Designing a nanobody against a four-helix bundle copper-binding protein

An alanine sits near the end of the target's last helix, its methyl group a small nonpolar spot among long, charged side chains. The target is a four-helix bundle copper-binding protein from Cytophagales, possibly one domain of a longer chain, and the binder is a nanobody. All structures and binding outcomes here are computed predictions, not measurements.

The target sequence: MEAMQHEHTHTDTCFDCAETCERCVTALLEMGEEDSKGHDLTACIKLCRDCADICTLCGRLEARGSQFMKSYMTVCAEACEACAAECEKHADHVAHCKACAEACRKCAEECRAMAA

The starting nanobody: QVQLQESGGGLVQAGGSLRLSCAASGSTDSIAIMGWYRQAPGKEREFVAGIFSSGRANYADSVKGRFTISRDNAKNTVYLQMNSLKPEDTAVYYCAVILAGEFSGRISGEEEYAYWGQGTQVTVSS

Predicted structure:
């Protein structure tokens, strides 16, 4: 019988961040040609794509207990921080950017707590 | 190394409130997470709440909505505001910290906490 609740782990945080970043990229691409007039979303898209990939690997390394996890946490934190900072520029006018920035800040915080 | 000093425990009637404090001294630049545990007589020590330097907090289900953890980074102090206290909250409350680089992704993992205070007694009378 499966447990009804488990505590949210860093693996969960990593994959949530990756998912949120992917959803953000998709949303920005759907509006990036006509609806984004007055806002340059290029840097946000680039950083969200990188962050999604990096967080996916972060979650996989953490889940398998990789010997490289601690050193990788620094890369993951840097990517999430950069992505969050860029997404925050658009959080007031793009809801997906707000969600992505929040997910990235949470992920970066945990990565920094895990890094040496 | 880190030294932890709790204060604020005592006797309170059910429904009442208490605020616990824990000041950290020593090598405090290395503290990533500060937390509270409690141990009732005859029971295992259990997680109550933990907080990152950002202020992001996690709570045990049994205290959600009643307890609030907060942190003053400038004073290296963590607080636990305990409202709507119940006799079941009676325990020795311990302050503990996780050092930077020692977090393994589970804030409620007792084994992750490197330093512990001496504890402060909280007694909730019916």
């Amino acid at each position: 019988m499966e447990a009804m609740q488990h505590e949210h782990t860093h693996t969960d945080t990593c994959f949530d961040c990756a998912e949120t970043c992917e959803r953000c990229v998709t949303a920005l691409l759907e509006m990036g040609e006509e609806d984004s007039k007055g806002h340059d979303l290029t840097a946000c898209i680039k950083l969200c794509r990188d962050c999604a990939d990096i967080c996916t690997l972060c979650g996989r390394l953490e889940a398998r207990g990789s010997q490289f996890m601690k050193s990788y946490m620094t890369v993951c934190a840097e990517a999430c921080e950069a992505c969050a900072a860029e997404c925050e520029k658009h959080a007031d006018h793009v809801a997906h950017c707000k969600a992505c920035a929040e997910a990235c800040r949470k992920c970066a915080e945990e990565c920094r707590a895990m890094a040496a | 190394q880190v030294q932890l000093q709790e204060s604020g425990g005592g006797l309170v009637q059910a429904g009442g409130s208490l605020r616990l404090s824990c000041a950290a001294s020593g090598s405090t630049d290395s503290i990533a997470i500060m937390g509270w545990y409690r141990q009732a007589p005859g029971k295992e020590r259990e997680f109550v709440a933990g907080i990152f330097s950002s202020g992001r907090a996690n709570y045990a289900d049994s205290v959600k909505g009643r307890f609030t953890i907060s942190r003053d980074n400038a004073k290296n102090t963590v607080y636990l505001q305990m409202n709507s206290l119940k006799p079941e909250d009676t325990a020795v409350y311990y302050c503990a910290v996780i050092l930077a680089g020692e977090f393994s992704g589970r804030i409620s993992g007792e084994e992750e906490y490197a330093y512990w205070g001496q504890g402060t007694q909280v007694t909730v009378s019916s």

Numbering runs sequentially along each chain and follows no antibody scheme. Our alanine is target A113, and binder A32 in CDR1 rests against it. In CDR2, F52 lies on target E109 and E110, S54 hydrogen-bonds to E109, and R56 forms salt bridges with those glutamates beside target K106. In CDR3, F103 covers target E110, A113 and M114, while G101 makes backbone hydrogen bonds to target K70, A113 and A115. Binder G105 and S108 hydrogen-bond to target H10 and E7, respectively. Each variant is made from the running best and compared with it.

The complex between the target and the N58F+F103Y variant is predicted to hold more tightly than the starting one. In CDR2, N58 has no lasting contact, whereas F58 lies against target H8, as suits two rings. Y103 keeps the partners of F103, and binder R56 loses its packing against target E110 and its close approach to K106. The new ring contact is a plausible cause, though neither substitution is tested alone. Both carry forward.

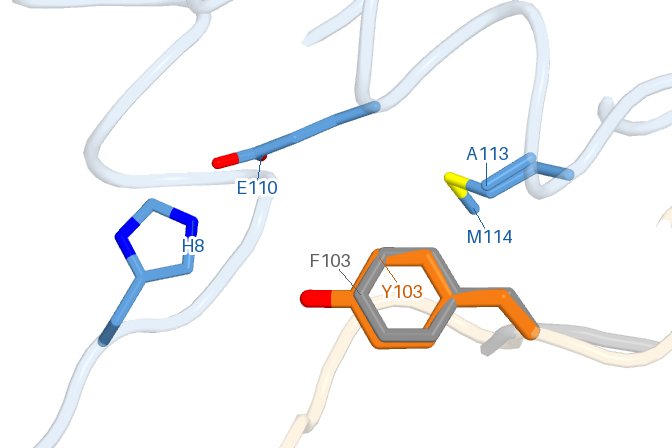
F103Y near target H8, E110, A113 and M114, with the old side chain gray, the new one orange and target residues blue. Dashes in these pictures mark polar contacts in a single prediction; the text counts only contacts that most of the models share.

Owing to S104->R, the modelled complex strengthens. This CDR3 serine only grazes target E62 and M114, and the arginine comes close to target K70. Neighboring positive charges ordinarily repel, so the contacts do not explain the gain. R104 joins the running best.

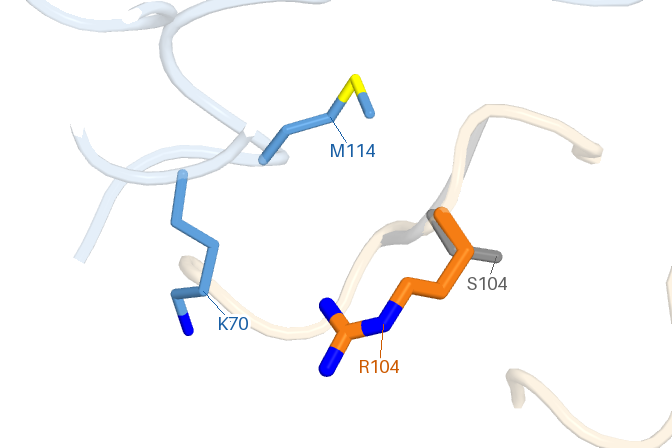
S104->R beside target K70 and M114.

For predicted binding to the target, F52->I is severely detrimental. The CDR2 phenylalanine lies across target E109 and E110, and with isoleucine the nanobody cannot be placed reliably. Both residues are hydrophobic, so shape probably matters: a broad ring can cover the glutamates' methylene groups in a way a branched chain cannot. F52 stays.

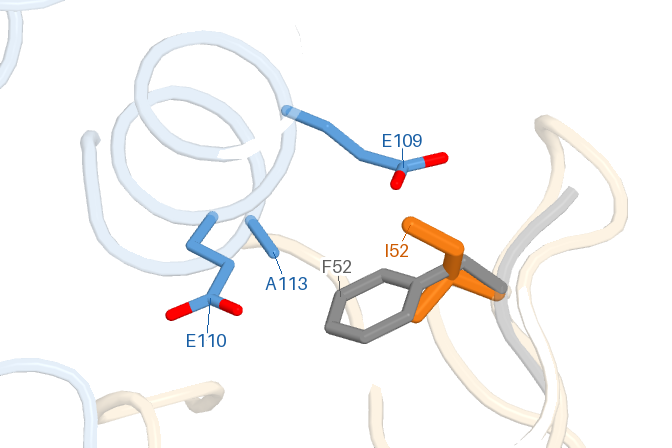
F52->I overlaid on the earlier pose, with target E109, E110 and A113.

We look next at L99->F + R104->K, and the prediction is essentially no change in binding. Either residue at CDR3 position 99 just brushes target A113, so the ring finds nothing new. K104 leaves the vicinity of target K70 and grazes E62 and M114, as serine did. Lysine seems an acceptable stand-in for arginine, at least in this pairing, but the running best is unchanged.

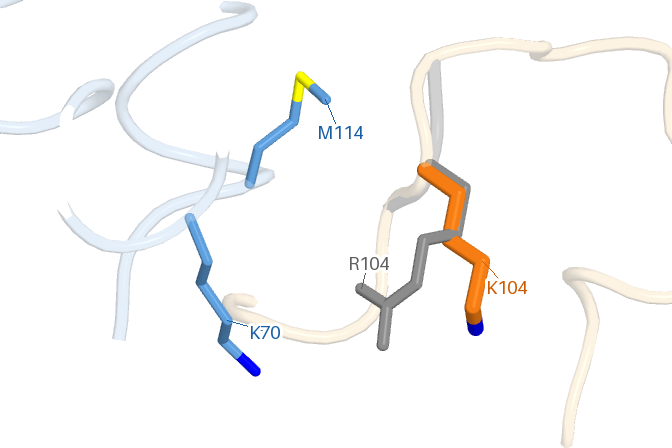
R104->K beside target K70 and M114.

The expectation for A32->P + F52->V is much weaker binding. The binder's A32 had rested on target A113 and F52 on the glutamates, and now no dependable arrangement emerges. Proline may distort CDR1, but valine is a smaller relative of isoleucine and could account for the loss alone. Neither is kept.

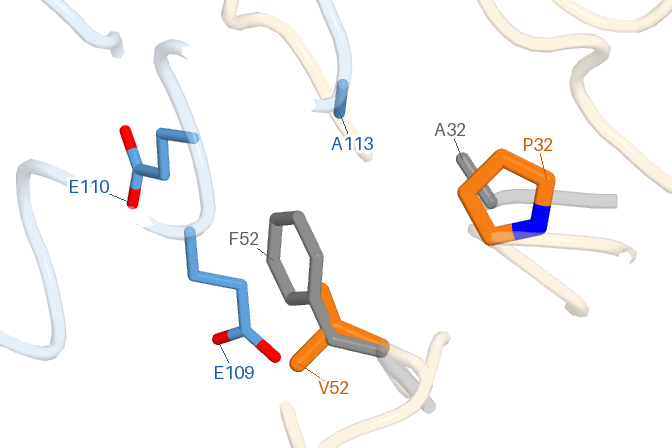
A32->P + F52->V overlaid on the earlier pose, with target E109, E110 and A113.

The E102->Y + Y103->K variant is predicted to bind far worse and is dropped. The nanobody docks differently: position 102 in CDR3 trades a glancing touch on target A113 for one on R105, and K103 holds nothing steadily where tyrosine covered target E110, A113 and M114. A flexible, charged chain probably suits the alanine and methionine poorly, although the change at 102 may contribute.

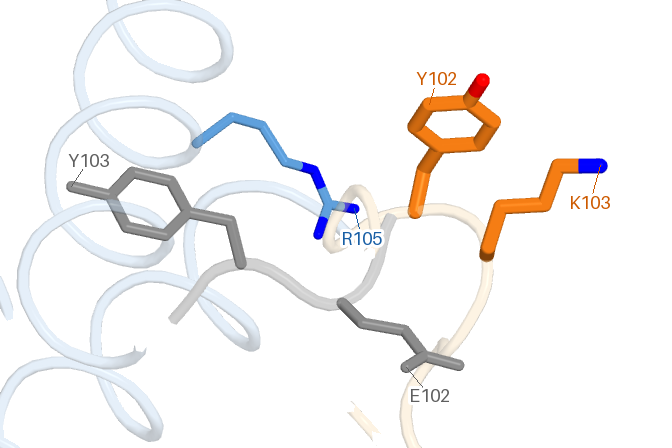
E102->Y + Y103->K near target R105, with the old binder overlaid on the new pose.

The complex with the S53->N variant is computed to be about as tight as with the running best. Both serine and asparagine merely skim target E109 from CDR2, so there appears to be little to gain or lose by exchanging these small polar groups. S53 remains.

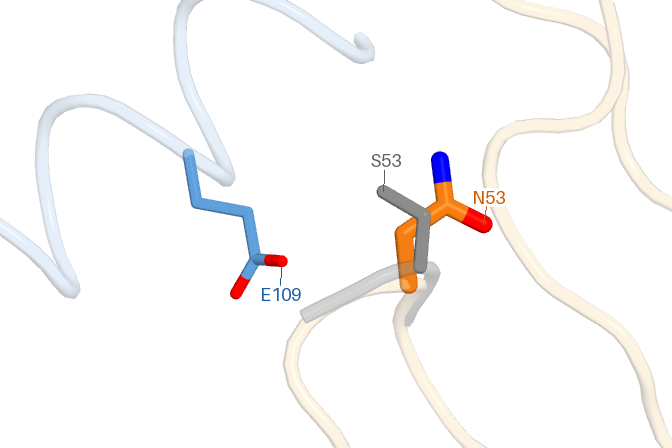
S53->N beside target E109.

Owing to F58->A + A100->K, the predicted complex weakens sharply. A58 makes no lasting contact where the ring met target H8, and binder S54 loses a backbone hydrogen bond to target E109. In CDR3, K100 grazes target A113 and A115 just as alanine did. The missing ring is the more visible suspect, but a lysine near target R112 could also carry a cost. The pair is discarded.

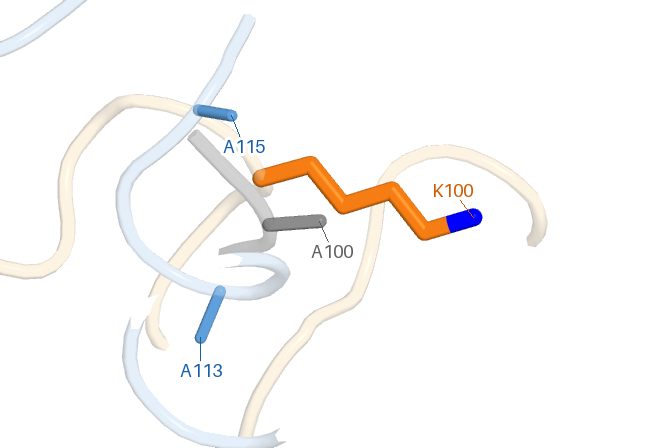
A100->K beside target A113 and A115.

For binding to the target, F52->H + Y103->V is predicted to be strongly detrimental. The original rings together cover target E109, E110, A113 and M114, and without them no convincing complex forms in the prediction. Histidine is smaller and more polar than phenylalanine, and valine is much shorter than tyrosine. Either could be responsible, and neither carries forward.

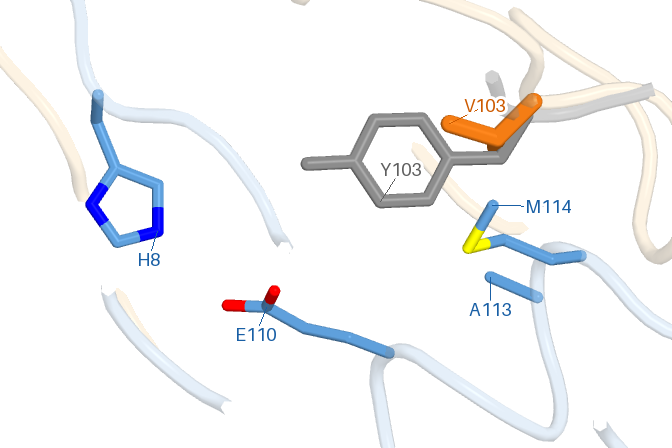
Y103->V overlaid on the earlier pose, with target H8, E110, A113 and M114.

Consider Y103->K + R104->K, for which the predicted call is greatly reduced binding. Y103 had lain over the end of the target helix and R104 near target K70, but the variant has no well-defined placement. Since K104 was tolerated earlier, and both K103 variants fare badly, losing the ring at 103 is the likelier cause. The running best stands.

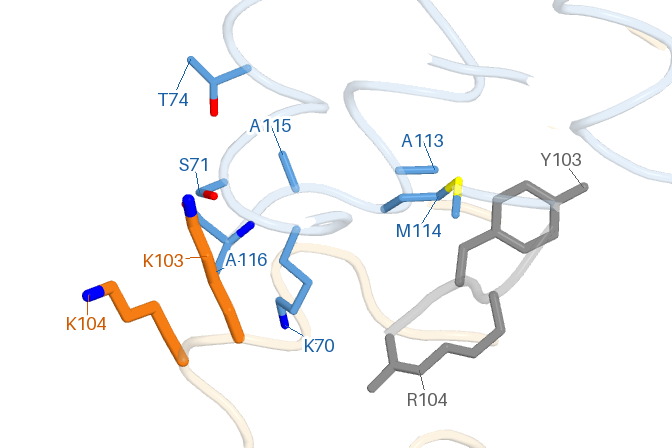
Y103->K + R104->K overlaid on the earlier pose, with target residues including K70, A113 and M114.

We can expect G105->A to weaken binding. The backbone of this CDR3 glycine hydrogen-bonds to the backbone of target H10, whereas alanine has no stable partner and the nanobody shifts position. Glycine allows close approach and backbone angles that other residues disfavor, so even a methyl group may spoil the fit. G105 is retained.

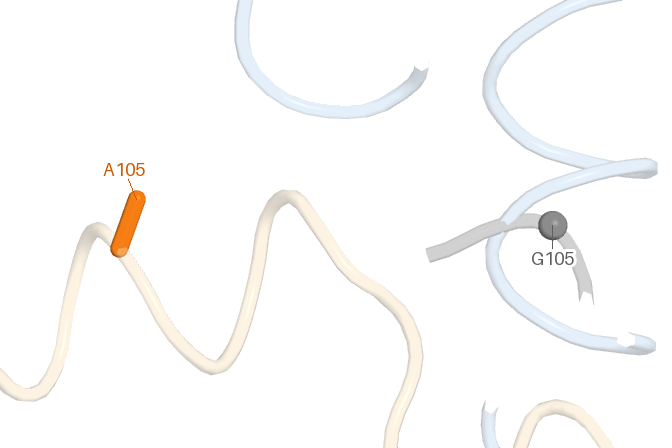
G105->A with the old binder overlaid on the new pose and no target residue close enough to draw.

The S53->R + Y103->F variant brings no real gain or loss in predicted binding. R53 only skims target E109, forming no salt bridge despite the opposite charges. F103 covers target E110, A113 and M114 just as tyrosine does, which suggests that the ring matters more than its hydroxyl. Neither is adopted.

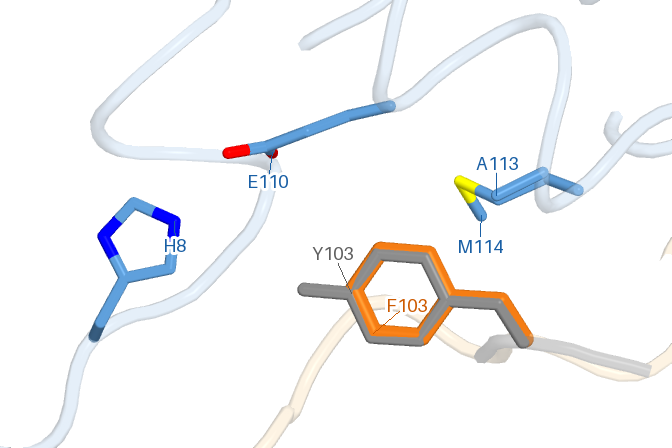
Y103->F among target H8, E110, A113 and M114.

The complex between the target and the F52->K variant is predicted to be far less tight than with the running best. Lysine might seem a natural partner for target E109 and E110, yet once it replaces the ring lying on them, the binder's position becomes uncertain. As with isoleucine, valine and histidine, the missing feature seems to be a broad nonpolar face. F52 stays.

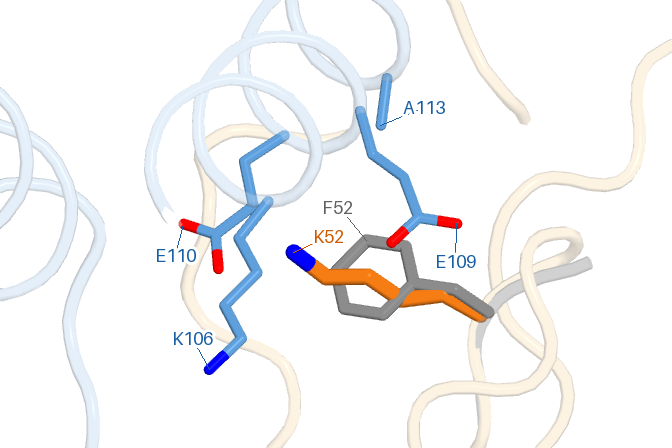
F52->K overlaid on the earlier pose, with target K106, E109, E110 and A113.

With Y103->F + S108->T, the modelled complex weakens. F103 again keeps the tyrosine's partners. At CDR3 position 108, serine at this stage only brushes target E7, as does threonine, while binder S54 loses its backbone hydrogen bond to target E109. Because F103 seemed harmless before, suspicion falls on threonine's extra methyl, though the local contacts do not show why. Both are set aside.

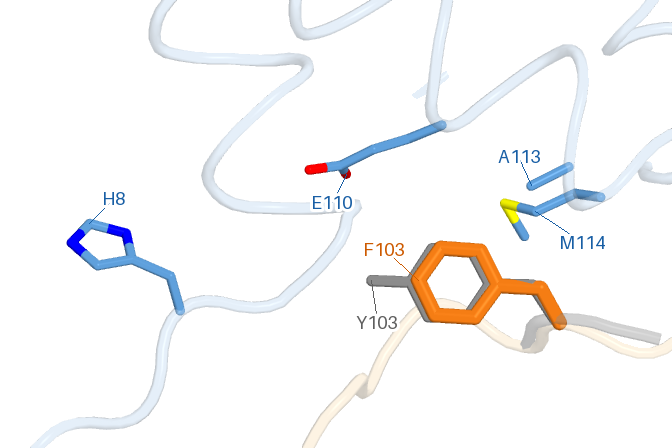
Y103->F with target H8, E110, A113 and M114 around it.

For predicted binding, S30->R + A100->Y is beneficial. Position 30 in CDR1 makes no lasting contact with either side chain. A100 only grazes target A113 and A115, but Y100 settles against target R112 and A113, and an aromatic face is a good match for arginine's long, flat-ended side chain. That contact may explain the gain, although a contribution from R30 cannot be excluded. Both enter the running best.

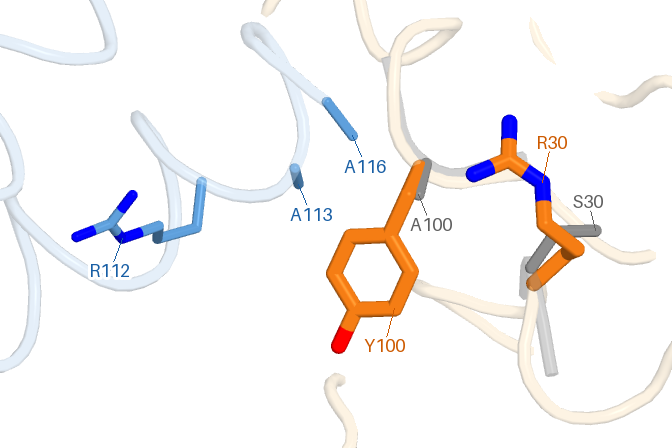
S30->R + A100->Y, with target R112, A113 and A116.

Turning to R56->A + G101->R, the prediction is a steep fall in binding. R56 had leaned on target K106 and formed salt bridges with E109 and E110, while the G101 backbone bonded to target K70 and A113. The variant cannot be docked with confidence. One substitution removes a complementary charge and the other puts a bulky cation near target K70, so we cannot divide the blame. Neither is kept.

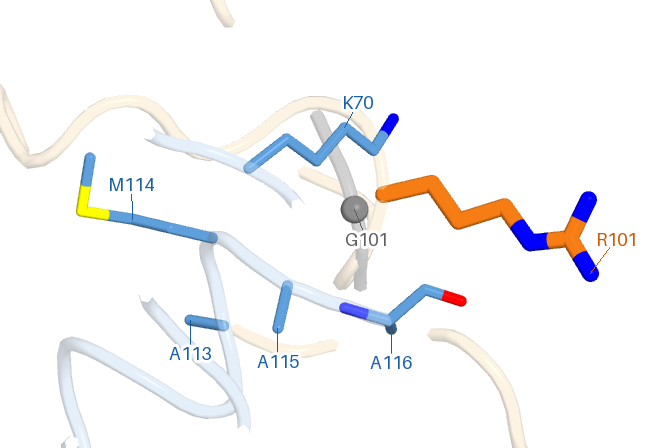
G101->R overlaid on the earlier pose, with target residues including K70, A113 and A115.

The expectation is that S108->D weakens binding. In the current running best, S108 hydrogen-bonds to target E7, and aspartate keeps only a faint contact. It lacks the donor hydroxyl and brings a negative charge toward a glutamate. Together with the threonine result, this suggests a preference for a small, unbranched donor. S108 remains.

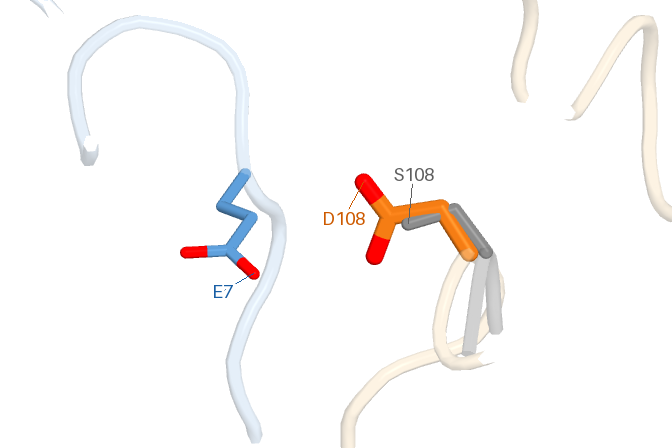
S108->D beside target E7.

The S53->K + E112->Q variant is predicted to bind better and is kept. K53 only skims target E109, and the binder's CDR3 position 112 has no steady contact before or after. The new contacts lie elsewhere: binder Y103 gains a backbone hydrogen bond with target A113, and binder R106 settles against target E7. A more positive binder may suit these acidic surroundings, but R53 brought no gain earlier, and the substituted residues' own contacts leave the result unexplained.

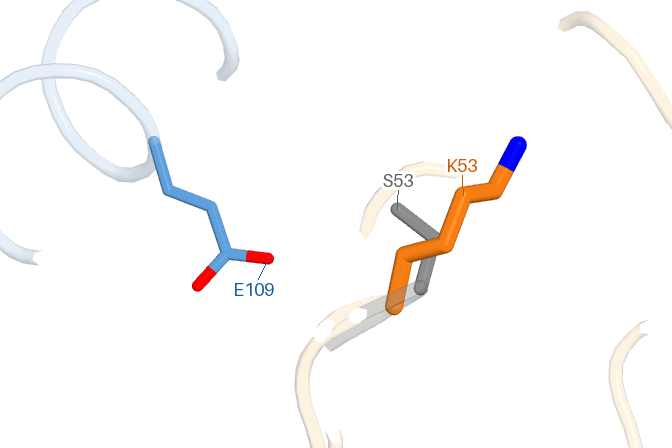
S53->K beside target E109.

This variant is the overall best, with a confidently modelled interface and far better predicted binding than the start. It carries S30->R + S53->K + N58->F + A100->Y + F103->Y + S104->R + E112->Q.

The final nanobody: QVQLQESGGGLVQAGGSLRLSCAASGSTDRIAIMGWYRQAPGKEREFVAGIFKSGRAFYADSVKGRFTISRDNAKNTVYLQMNSLKPEDTAVYYCAVILYGEYRGRISGEEQYAYWGQGTQVTVSS

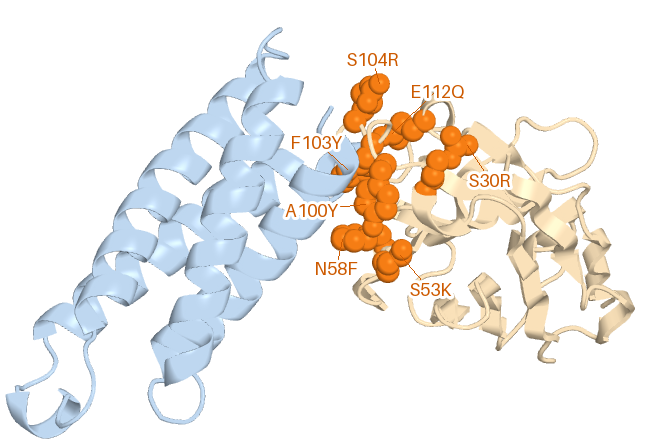
The whole final complex, with the target pale blue, the binder pale orange and side chains that differ from the start as orange spheres.

What does this target want from a binder? The predictions favor aromatic rings laid along the end of its last helix: binder F52 over target E109 and E110, and tyrosine or phenylalanine at 103 over target E110, A113 and M114. They also favor designs with F58 against target H8 and Y100 against target R112 and A113, though each arrived with a second substitution. Around these rings, the best design keeps a small A32 against target A113, S54 and R56 engaging the glutamates, and backbone hydrogen bonds from binder residues 101 to 103 to A113. At the target's N-terminal stretch, the predictions favor glycine at binder position 105 for H10 and serine at 108 for E7, which binder R106 also meets in a salt bridge.

Arginine is favored over serine at binder position 104, for reasons the contacts do not reveal, while 53 tolerates varied polar side chains. The predictions argue against replacing the rings at 52 and 103 with branched or charged side chains, even beside an opposite charge. They also disfavor alanine at 105, aspartate and probably threonine at 108, and giving up R56 and G101 together.